Reshaping a minibinder for a Sel1 repeat protein

The surface covered by this binder was mostly helical, with tyrosines, histidines and aliphatic side chains set among serines and acidic residues. It belonged to a Sel1 repeat family protein from Nitrospinaceae, possibly a single domain of it.

Target: MTEDSNGLEEEILELYREPVIGSGYGNTYGEQNLVALVEKYRSLSDEGMHFMSDLVTAYSTSTDLATSYISVGVLHAIGLNDQVEKAYDWAKTQDEAASITSHFDIGKSLSDHFIKNF

Starting binder, 92 residues: SPDAEEAARLVREIVARMKPHFKDEKDFKEFAFSLGVLQTAGMLIKAGAPDVEKVKRGFEQLRKDLRATMKKVGATPEDLAVFDEFVEVLKR

Backbone model:
């Protein structure tokens, strides 16, 4: 249902948002976002899962590292390994390739540590 | 844990110290984000996360990049010392 898709997109985008860095958040950056996004994904219908996976894939190739770092972690957690590889391939074309791929490595590791694959 | 609390205190101090050095709010937010990712990498290494060797390489890359950025925007020796202490807490 298209109304659900618009509302779903906003719900998903809100899960990427978080307080300003340095506000006293704990030991890990992005853990809460990653967990919330994966839990949201798991709660959806097959149609909703398809929509969400397309959205997260689109976000995984962004120089906004707060967004792409988490998105790569989510893609890894939900088993979309081809899309993770494409995000790395994109990252390697960027001027800051070493920085971006380092963030992705950490995001995947965060996913492995806190979220098991389906 | 005491080290996790100390790391959180140090990251807040680094953010506070460094904010005035950034002219562009976007650059400051990117710095603060990457500082948080460095903290995350430190936790994952201590926890023995899978692919720990990749995380260690990522940690070292981010550490170097963040320190270079701090110097580039005019961090004082005292600012750099707080960052170095933060890194040490993350590793121990």
């Amino acid at each position: 249902m298209t109304e659900d898709s618009n509302g779903l997109e906003e719900e998903i985008l809100e899960l990427y948002r978080e307080p300003v860095i340095g506000s006293g958040y704990g030991n890990t950056y992005g853990e809460q976002n990653l967990v919330a996004l994966v839990e949201k994904y798991r709660s959806l219908s097959d149609e909703g899962m398809h929509f969400m996976s397309d959205l997260v894939t689109a976000y995984s190739t962004s120089t906004d590292l707060a967004t792409s770092y988490i998105s790569v972690g989510v893609l890894h957690a939900i088993g979309l390994n081809d899309q993770v590889e494409k995000a790395y391939d994109w990252a390697k074309t960027q001027d800051e390739a070493a920085s971006i791929t380092s963030h992705f490595d950490i995001g995947k590791s965060l996913s492995d540590h806190f979220i098991k694959n389906f | 844990s005491p080290d996790a609390e100390e790391a959180a205190r140090l990251v807040r101090e680094i953010v506070a110290r460094m904010k005035p050095h950034f002219k562009d709010e976007k650059d400051f937010k990117e710095f603060a984000f990457s500082l948080g990712v460095l903290q995350t990498a430190g936790m994952l290494i201590k926890a023995g996360a899978p692919d720990v060797e990749k995380v260690k390489r990522g940690f070292e890359q981010l550490r170097k990049d963040l320190r270079a950025t701090m110097k580039k925007v005019g961090a004082t020796p005292e600012d750099l010392a707080v960052f170095d202490e933060f890194v040490e807490v993350l590793k121990r």

The binder met this surface mainly with its second and third helices. All structures and changes in binding here were computed, and none was measured. Each candidate added its mutations to the best design so far and was compared with that design.

1. We began with S34M/D65E. Binder S34 had hydrogen-bonded to target H103, while D65 grazed target S99. Predicted binding was about unchanged, and the starting design stayed. Methionine gave up the bond to H103 and glutamate made one to S99, so loss and gain may have cancelled.

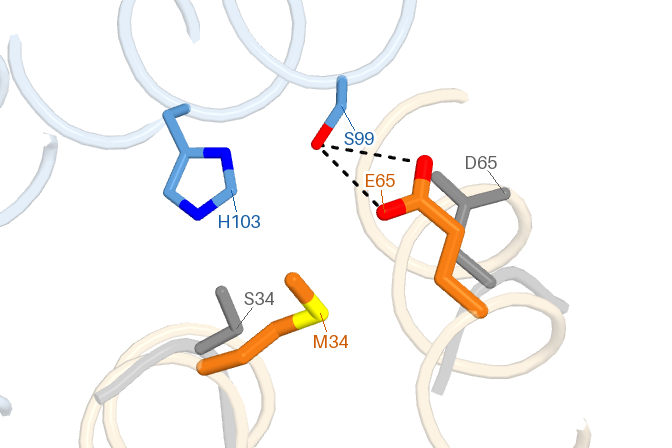
S34M/D65E beside target S99 and H103, with old side chains gray, new ones orange and target residues blue. These views use one predicted model apiece and draw its polar contacts as dashes; the description keeps to bonds found in a majority of the models.

2. In T40R/G58A, the binder's threonine had touched target T28 and bonded to the Y29 backbone, and its glycine had skimmed target S102 and I106. The prediction was favorable, making this the best design so far. Arginine formed a salt bridge with target E31 and lay against L110, while alanine's methyl settled onto S102 and I106. Charge pairing and a snugger fit could both have helped.

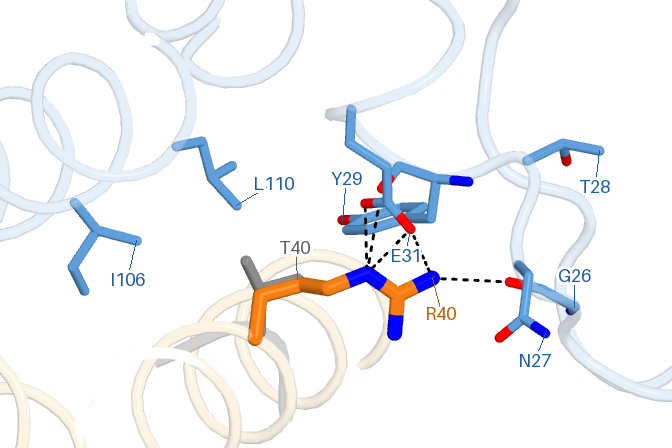
T40R with target residues including T28, Y29, E31 and L110.

3. R40E/D65E reversed the charge that paired with target E31 and lengthened the binder residue near target S99. The model suggested about equally tight binding, and the mutations were dropped. E40 hydrogen-bonded to target Y69 and the backbone of Y29 and G30, and E65 bonded to S99, though binder S34 lost its bond to target H103. The new bonds apparently could make up for the salt bridge.

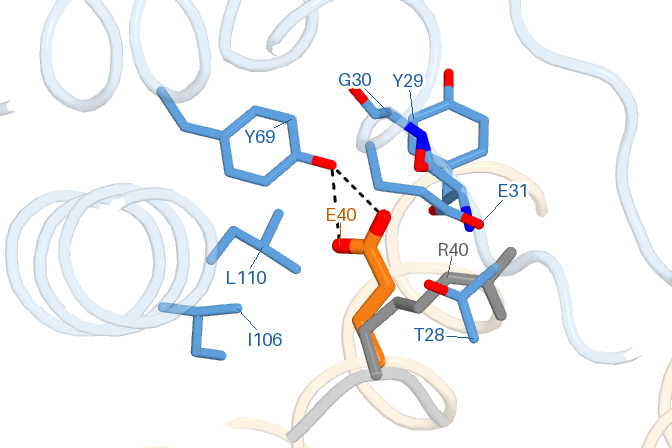
R40E with target residues including Y29, G30, E31 and Y69.

4. K23P/D51G altered the binder's loops. K23 had no stable contact, while D51 bonded to target S109 but sat near the like-charged D112. Computed binding was on par with the best design so far, which stood. Neither new residue kept a contact, so removing a repulsion perhaps offset losing a hydrogen bond.

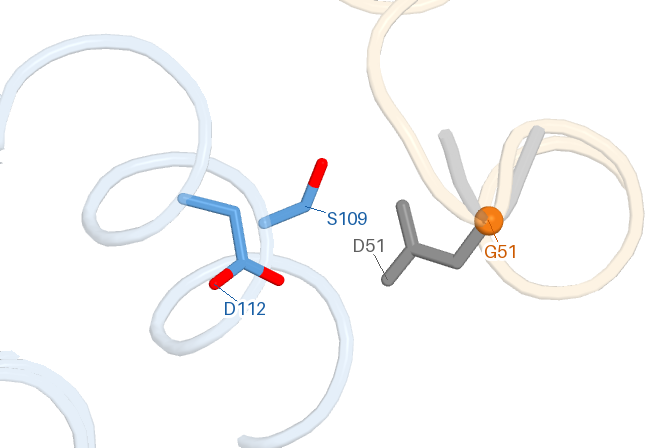
D51G beside target S109 and D112.

5. K29I/R40N replaced a binder lysine with no lasting contact and the arginine paired with target E31. Predicted binding fell sharply. Isoleucine only brushed target E18. Asparagine bonded to target Y69 and the Y29 backbone, but the salt bridge was gone. Since glutamate had been tolerated without that bridge, asparagine's shorter reach or K29I may have mattered.

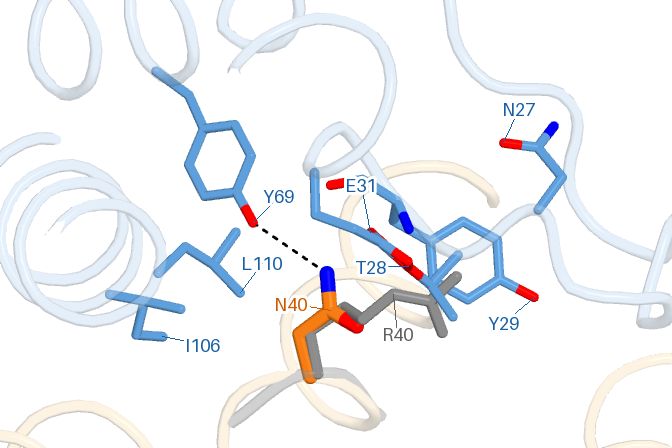
R40N with target residues including Y29, E31, Y69 and L110.

6. Next came L44I/V55F. Binder L44 had nestled against target S109, L110 and H113, and V55 had just reached S109. The forecast was strongly unfavorable. The binder could not be placed reliably, so contacts offered no explanation. Isoleucine's branching near the backbone or phenylalanine's bulk might have spoiled the fit.

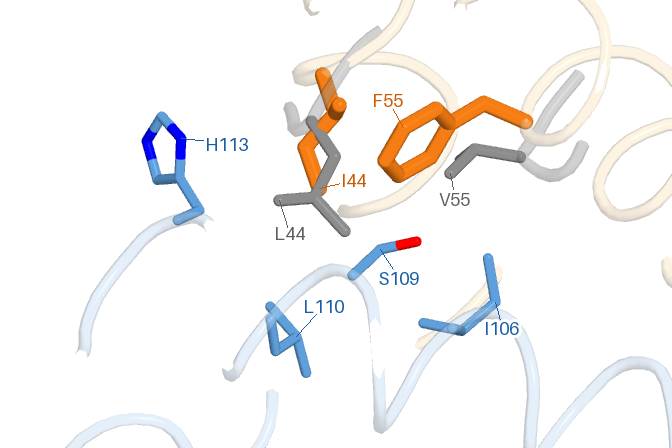
L44I/V55F with target I106, S109, L110 and H113.

7. In F33R/A47H, the binder's phenylalanine had rested among target P19, Y29, L65, A66, Y69 and H103, and its alanine at the edge of H113. The pair was expected to bind less tightly. Arginine made salt bridges with target E18 and D64 but left most of the ring's neighbors, and histidine added little. Those charge pairs probably could not replace an aromatic ring in a largely nonpolar pocket.

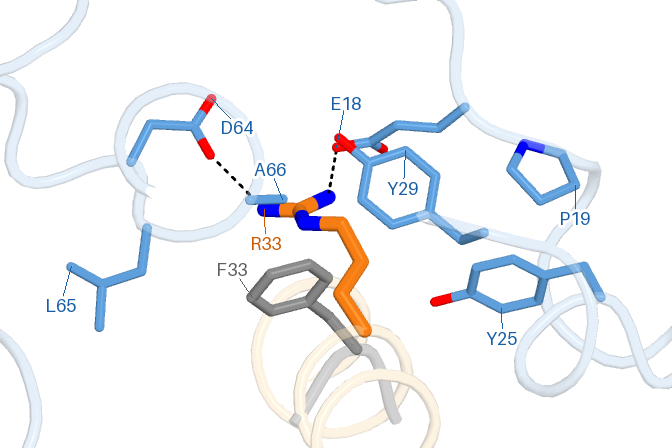
F33R with target residues including E18, Y29, D64, L65 and A66.

8. D51W/A58Y put large rings where the binder had bonded to target S109 and fitted against S102 and I106. Modelled binding was far weaker, and no dependable arrangement emerged. Because alanine already reached the target, tyrosine plausibly had no room, though tryptophan could have shared the blame.

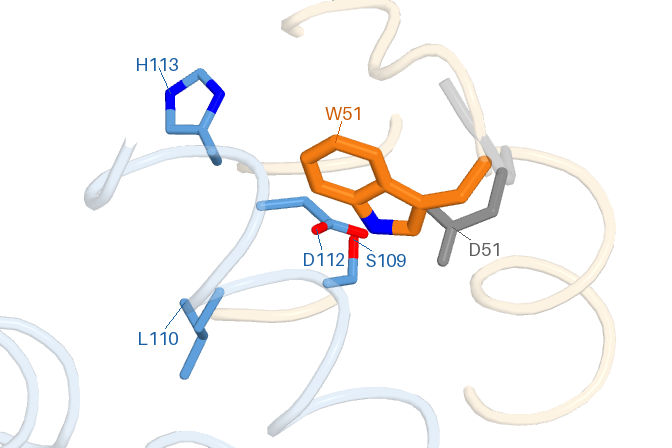
D51W laid onto the earlier design's pose, with target S109, L110, D112 and H113.

9. F28I/A58V changed a binder phenylalanine with no steady contact and the alanine facing target S102 and I106. Predicted binding was reduced. I28 reached target Y25 and V58 added D105, but binder Q61 lost target A98 and S102, and binder L62 lost target H103. Even valine may have been large enough to prop the third helix away.

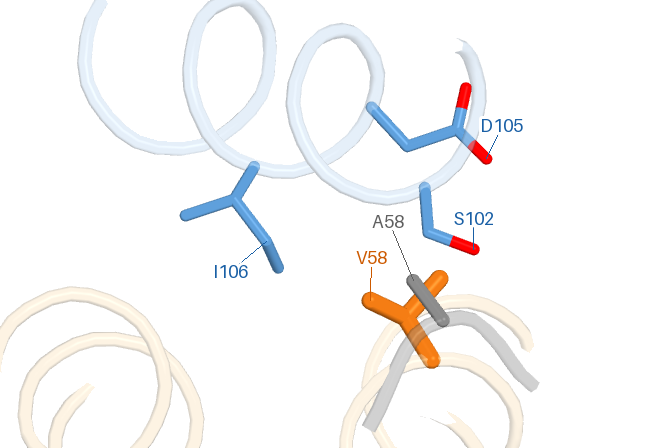
A58V with target S102, D105 and I106.

10. With L62Y/D65Q, the binder exchanged a leucine lying on target S102, H103 and I106 and the aspartate near S99. The computed effect was very unfavorable, leaving the binder's position uncertain. Similarly sized glutamate had been tolerated at 65, so crowding by tyrosine seemed the likelier cause.

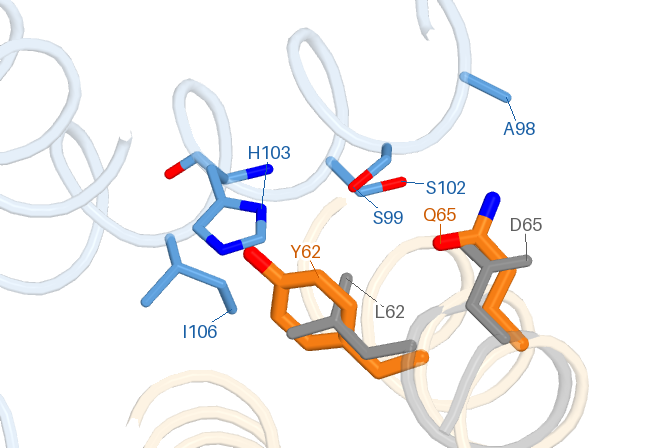
L62Y/D65Q with target A98, S99, S102, H103 and I106.

11. V11I/R40M replaced a first-helix valine that had no regular contact and the binder arginine that reached target E31. The model indicated looser binding. I11 still found no partner, and methionine lay against target Y29, L110 and F114 without polar bonds. Length alone was apparently not enough at position 40.

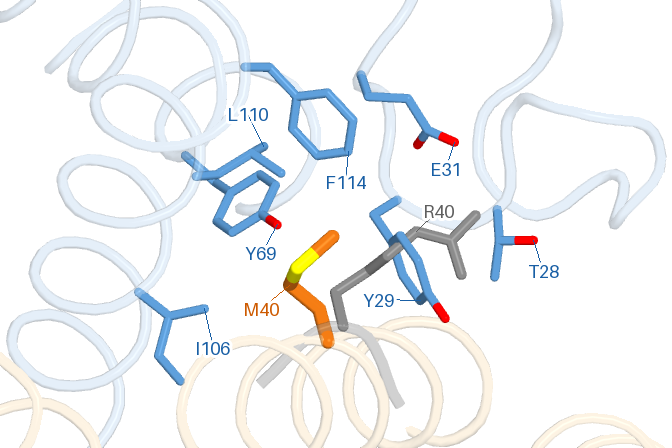
R40M with target residues including Y29, E31, L110 and F114.

12. In Q39N/L44N, the binder's glutamine had grazed target Y25, and its leucine had covered S109, L110 and H113. Predicted binding was much weaker. The binder shifted, with N39 hydrogen-bonding to target Y29 and N44 to S109. Position 44 lost target L110 and binder M43 lost target F114, suggesting that polar bonds were poor compensation for nonpolar contact here.

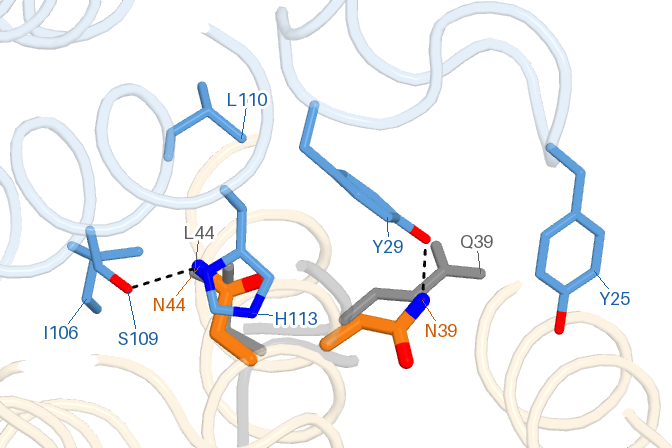
Q39N/L44N with target residues including Y25, Y29, S109, L110 and H113.

13. V37P/L44D changed the binder valine seated on target Y69, H103 and I106, along with the leucine beside L110. Computed binding dropped steeply, and no trustworthy complex was obtained. Proline could have kinked the second helix, and aspartate would have pressed a charge against nonpolar surface.

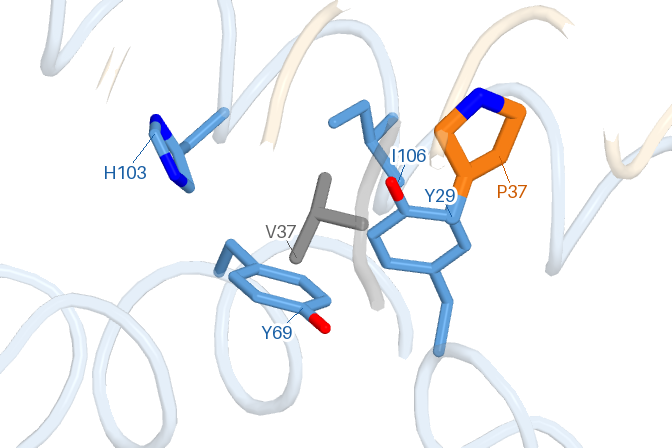
V37P with target Y29, Y69, H103 and I106.

14. K29Q/A41K altered the binder lysine that lacked a stable contact and an alanine resting on target I106. The prediction was heavily unfavorable. Without a credible placement the cause stayed open, but a long, charged lysine probably could not fit where a methyl group had met isoleucine.

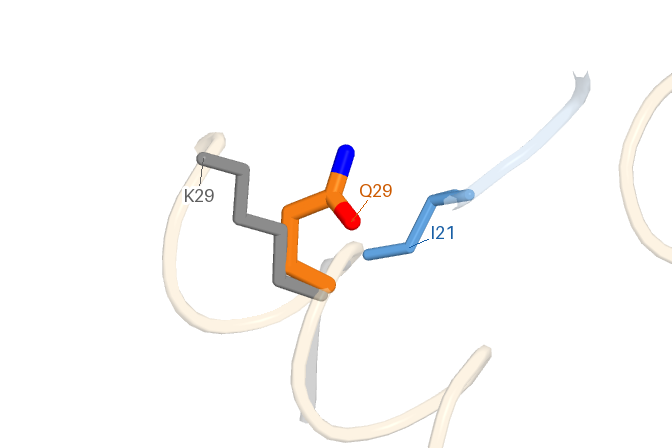
K29Q laid onto the earlier design's pose, with target I21.

15. L44S/A58K shrank the binder residue against target S109, L110 and H113 and enlarged the one against S102 and I106. This candidate was expected to bind far less tightly, and its position could not be settled. Serine may have left a gap while lysine overfilled a tight space.

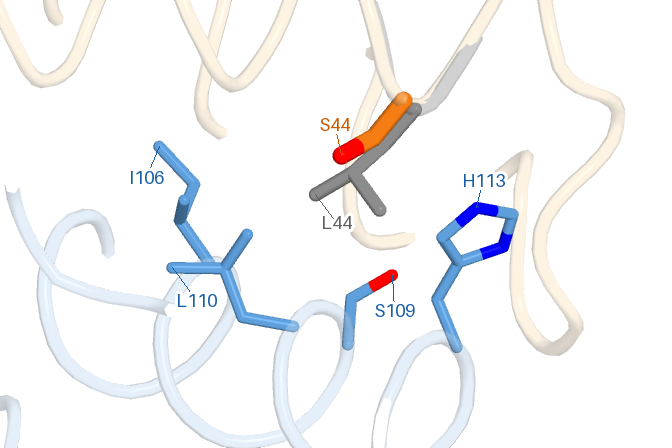
L44S laid onto the earlier design's pose, with target I106, S109, L110 and H113.

16. In V11F/L62I, the binder's valine had no steady partner, and its leucine had met target S102, H103 and I106. Modelled binding was stronger, and this became the best design so far. F11 lightly touched target G26, while I62 kept S102 and H103 but not I106. These modest changes did not explain the gain or show which mutation supplied it.

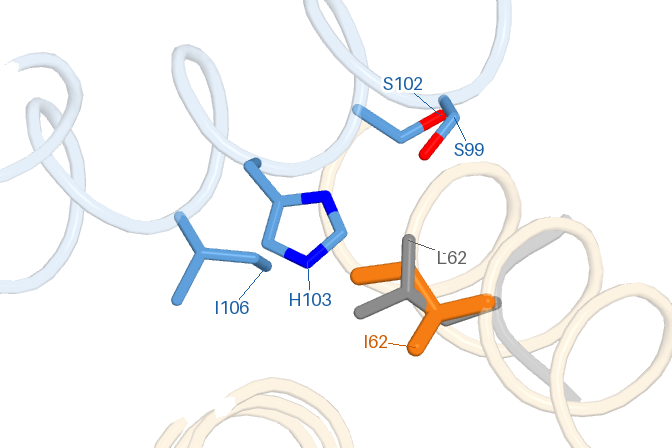
L62I with target S99, S102, H103 and I106.

17. F28Y/M43F changed a binder phenylalanine without a lasting contact and the methionine lying on target F114. Predicted binding was essentially the same, so neither mutation was kept. Y28 skimmed target I21, and F43 spread across target Y25, H113 and F114. There seemed to be room for a ring, but no clear reward.

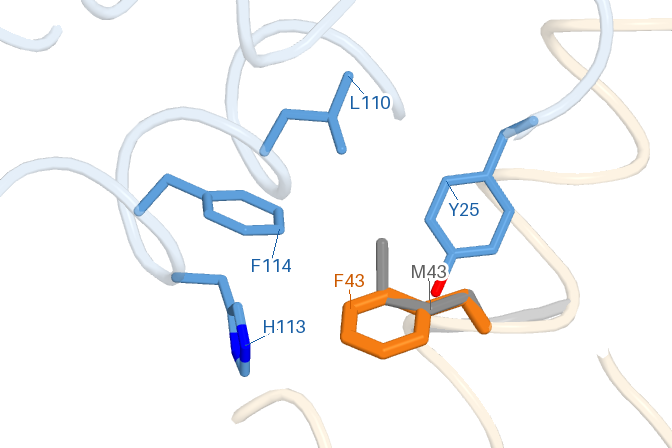
M43F with target Y25, L110, H113 and F114.

18. I62T/D65N replaced the binder isoleucine against target S102 and H103 and the aspartate near S99. The computed effect was unfavorable. Threonine only brushed target S102 and I106, and asparagine stayed at the fringe of S99. A smaller, more polar residue at 62 likely covered too little surface.

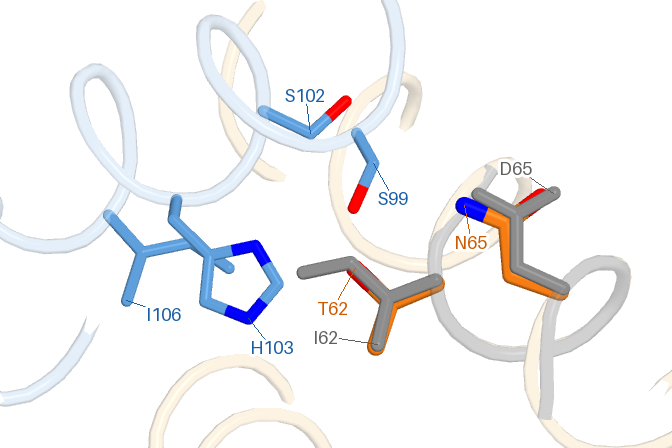
I62T/D65N with target S99, S102, H103 and I106.

The best design overall carried V11F/T40R/G58A/L62I. It was predicted to bind far better than the start, with a confidently modelled interface.

Final binder: SPDAEEAARLFREIVARMKPHFKDEKDFKEFAFSLGVLQRAGMLIKAGAPDVEKVKRAFEQIRKDLRATMKKVGATPEDLAVFDEFVEVLKR

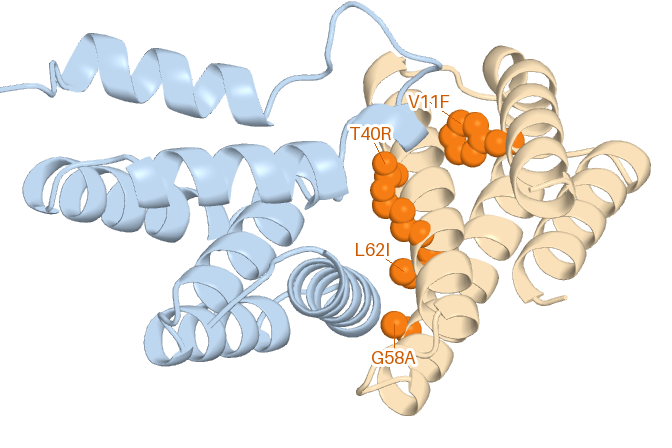
The final complex, with the target pale blue, the binder pale orange and side chains that differ from the start as orange spheres.

So what did this target want? Mutations came in pairs, which made each position's lesson an inference. On the binder's second helix, the predictions favored aromatic F33 in the pocket around target Y29, L65 and Y69, compact V37 and A41 against target I106, and leucine at 44 against target L110 and H113. Position 40 did best with a long side chain able to make polar bonds. Arginine paired with target E31 and bonded to the G26 and N27 backbone, although glutamate with D65E did about as well.

On the third helix, the predictions favored alanine at 58 and a medium-sized aliphatic residue at 62, both facing target S102, with binder Q61 resting on target A98 and S102. Binder positions 34, 43, 51 and 65 tolerated some change. The predictions argued against anything larger than alanine at 41 or 58, arginine at 33, proline at 37, asparagine or methionine at 40, tyrosine or threonine at 62, and every replacement tried for L44.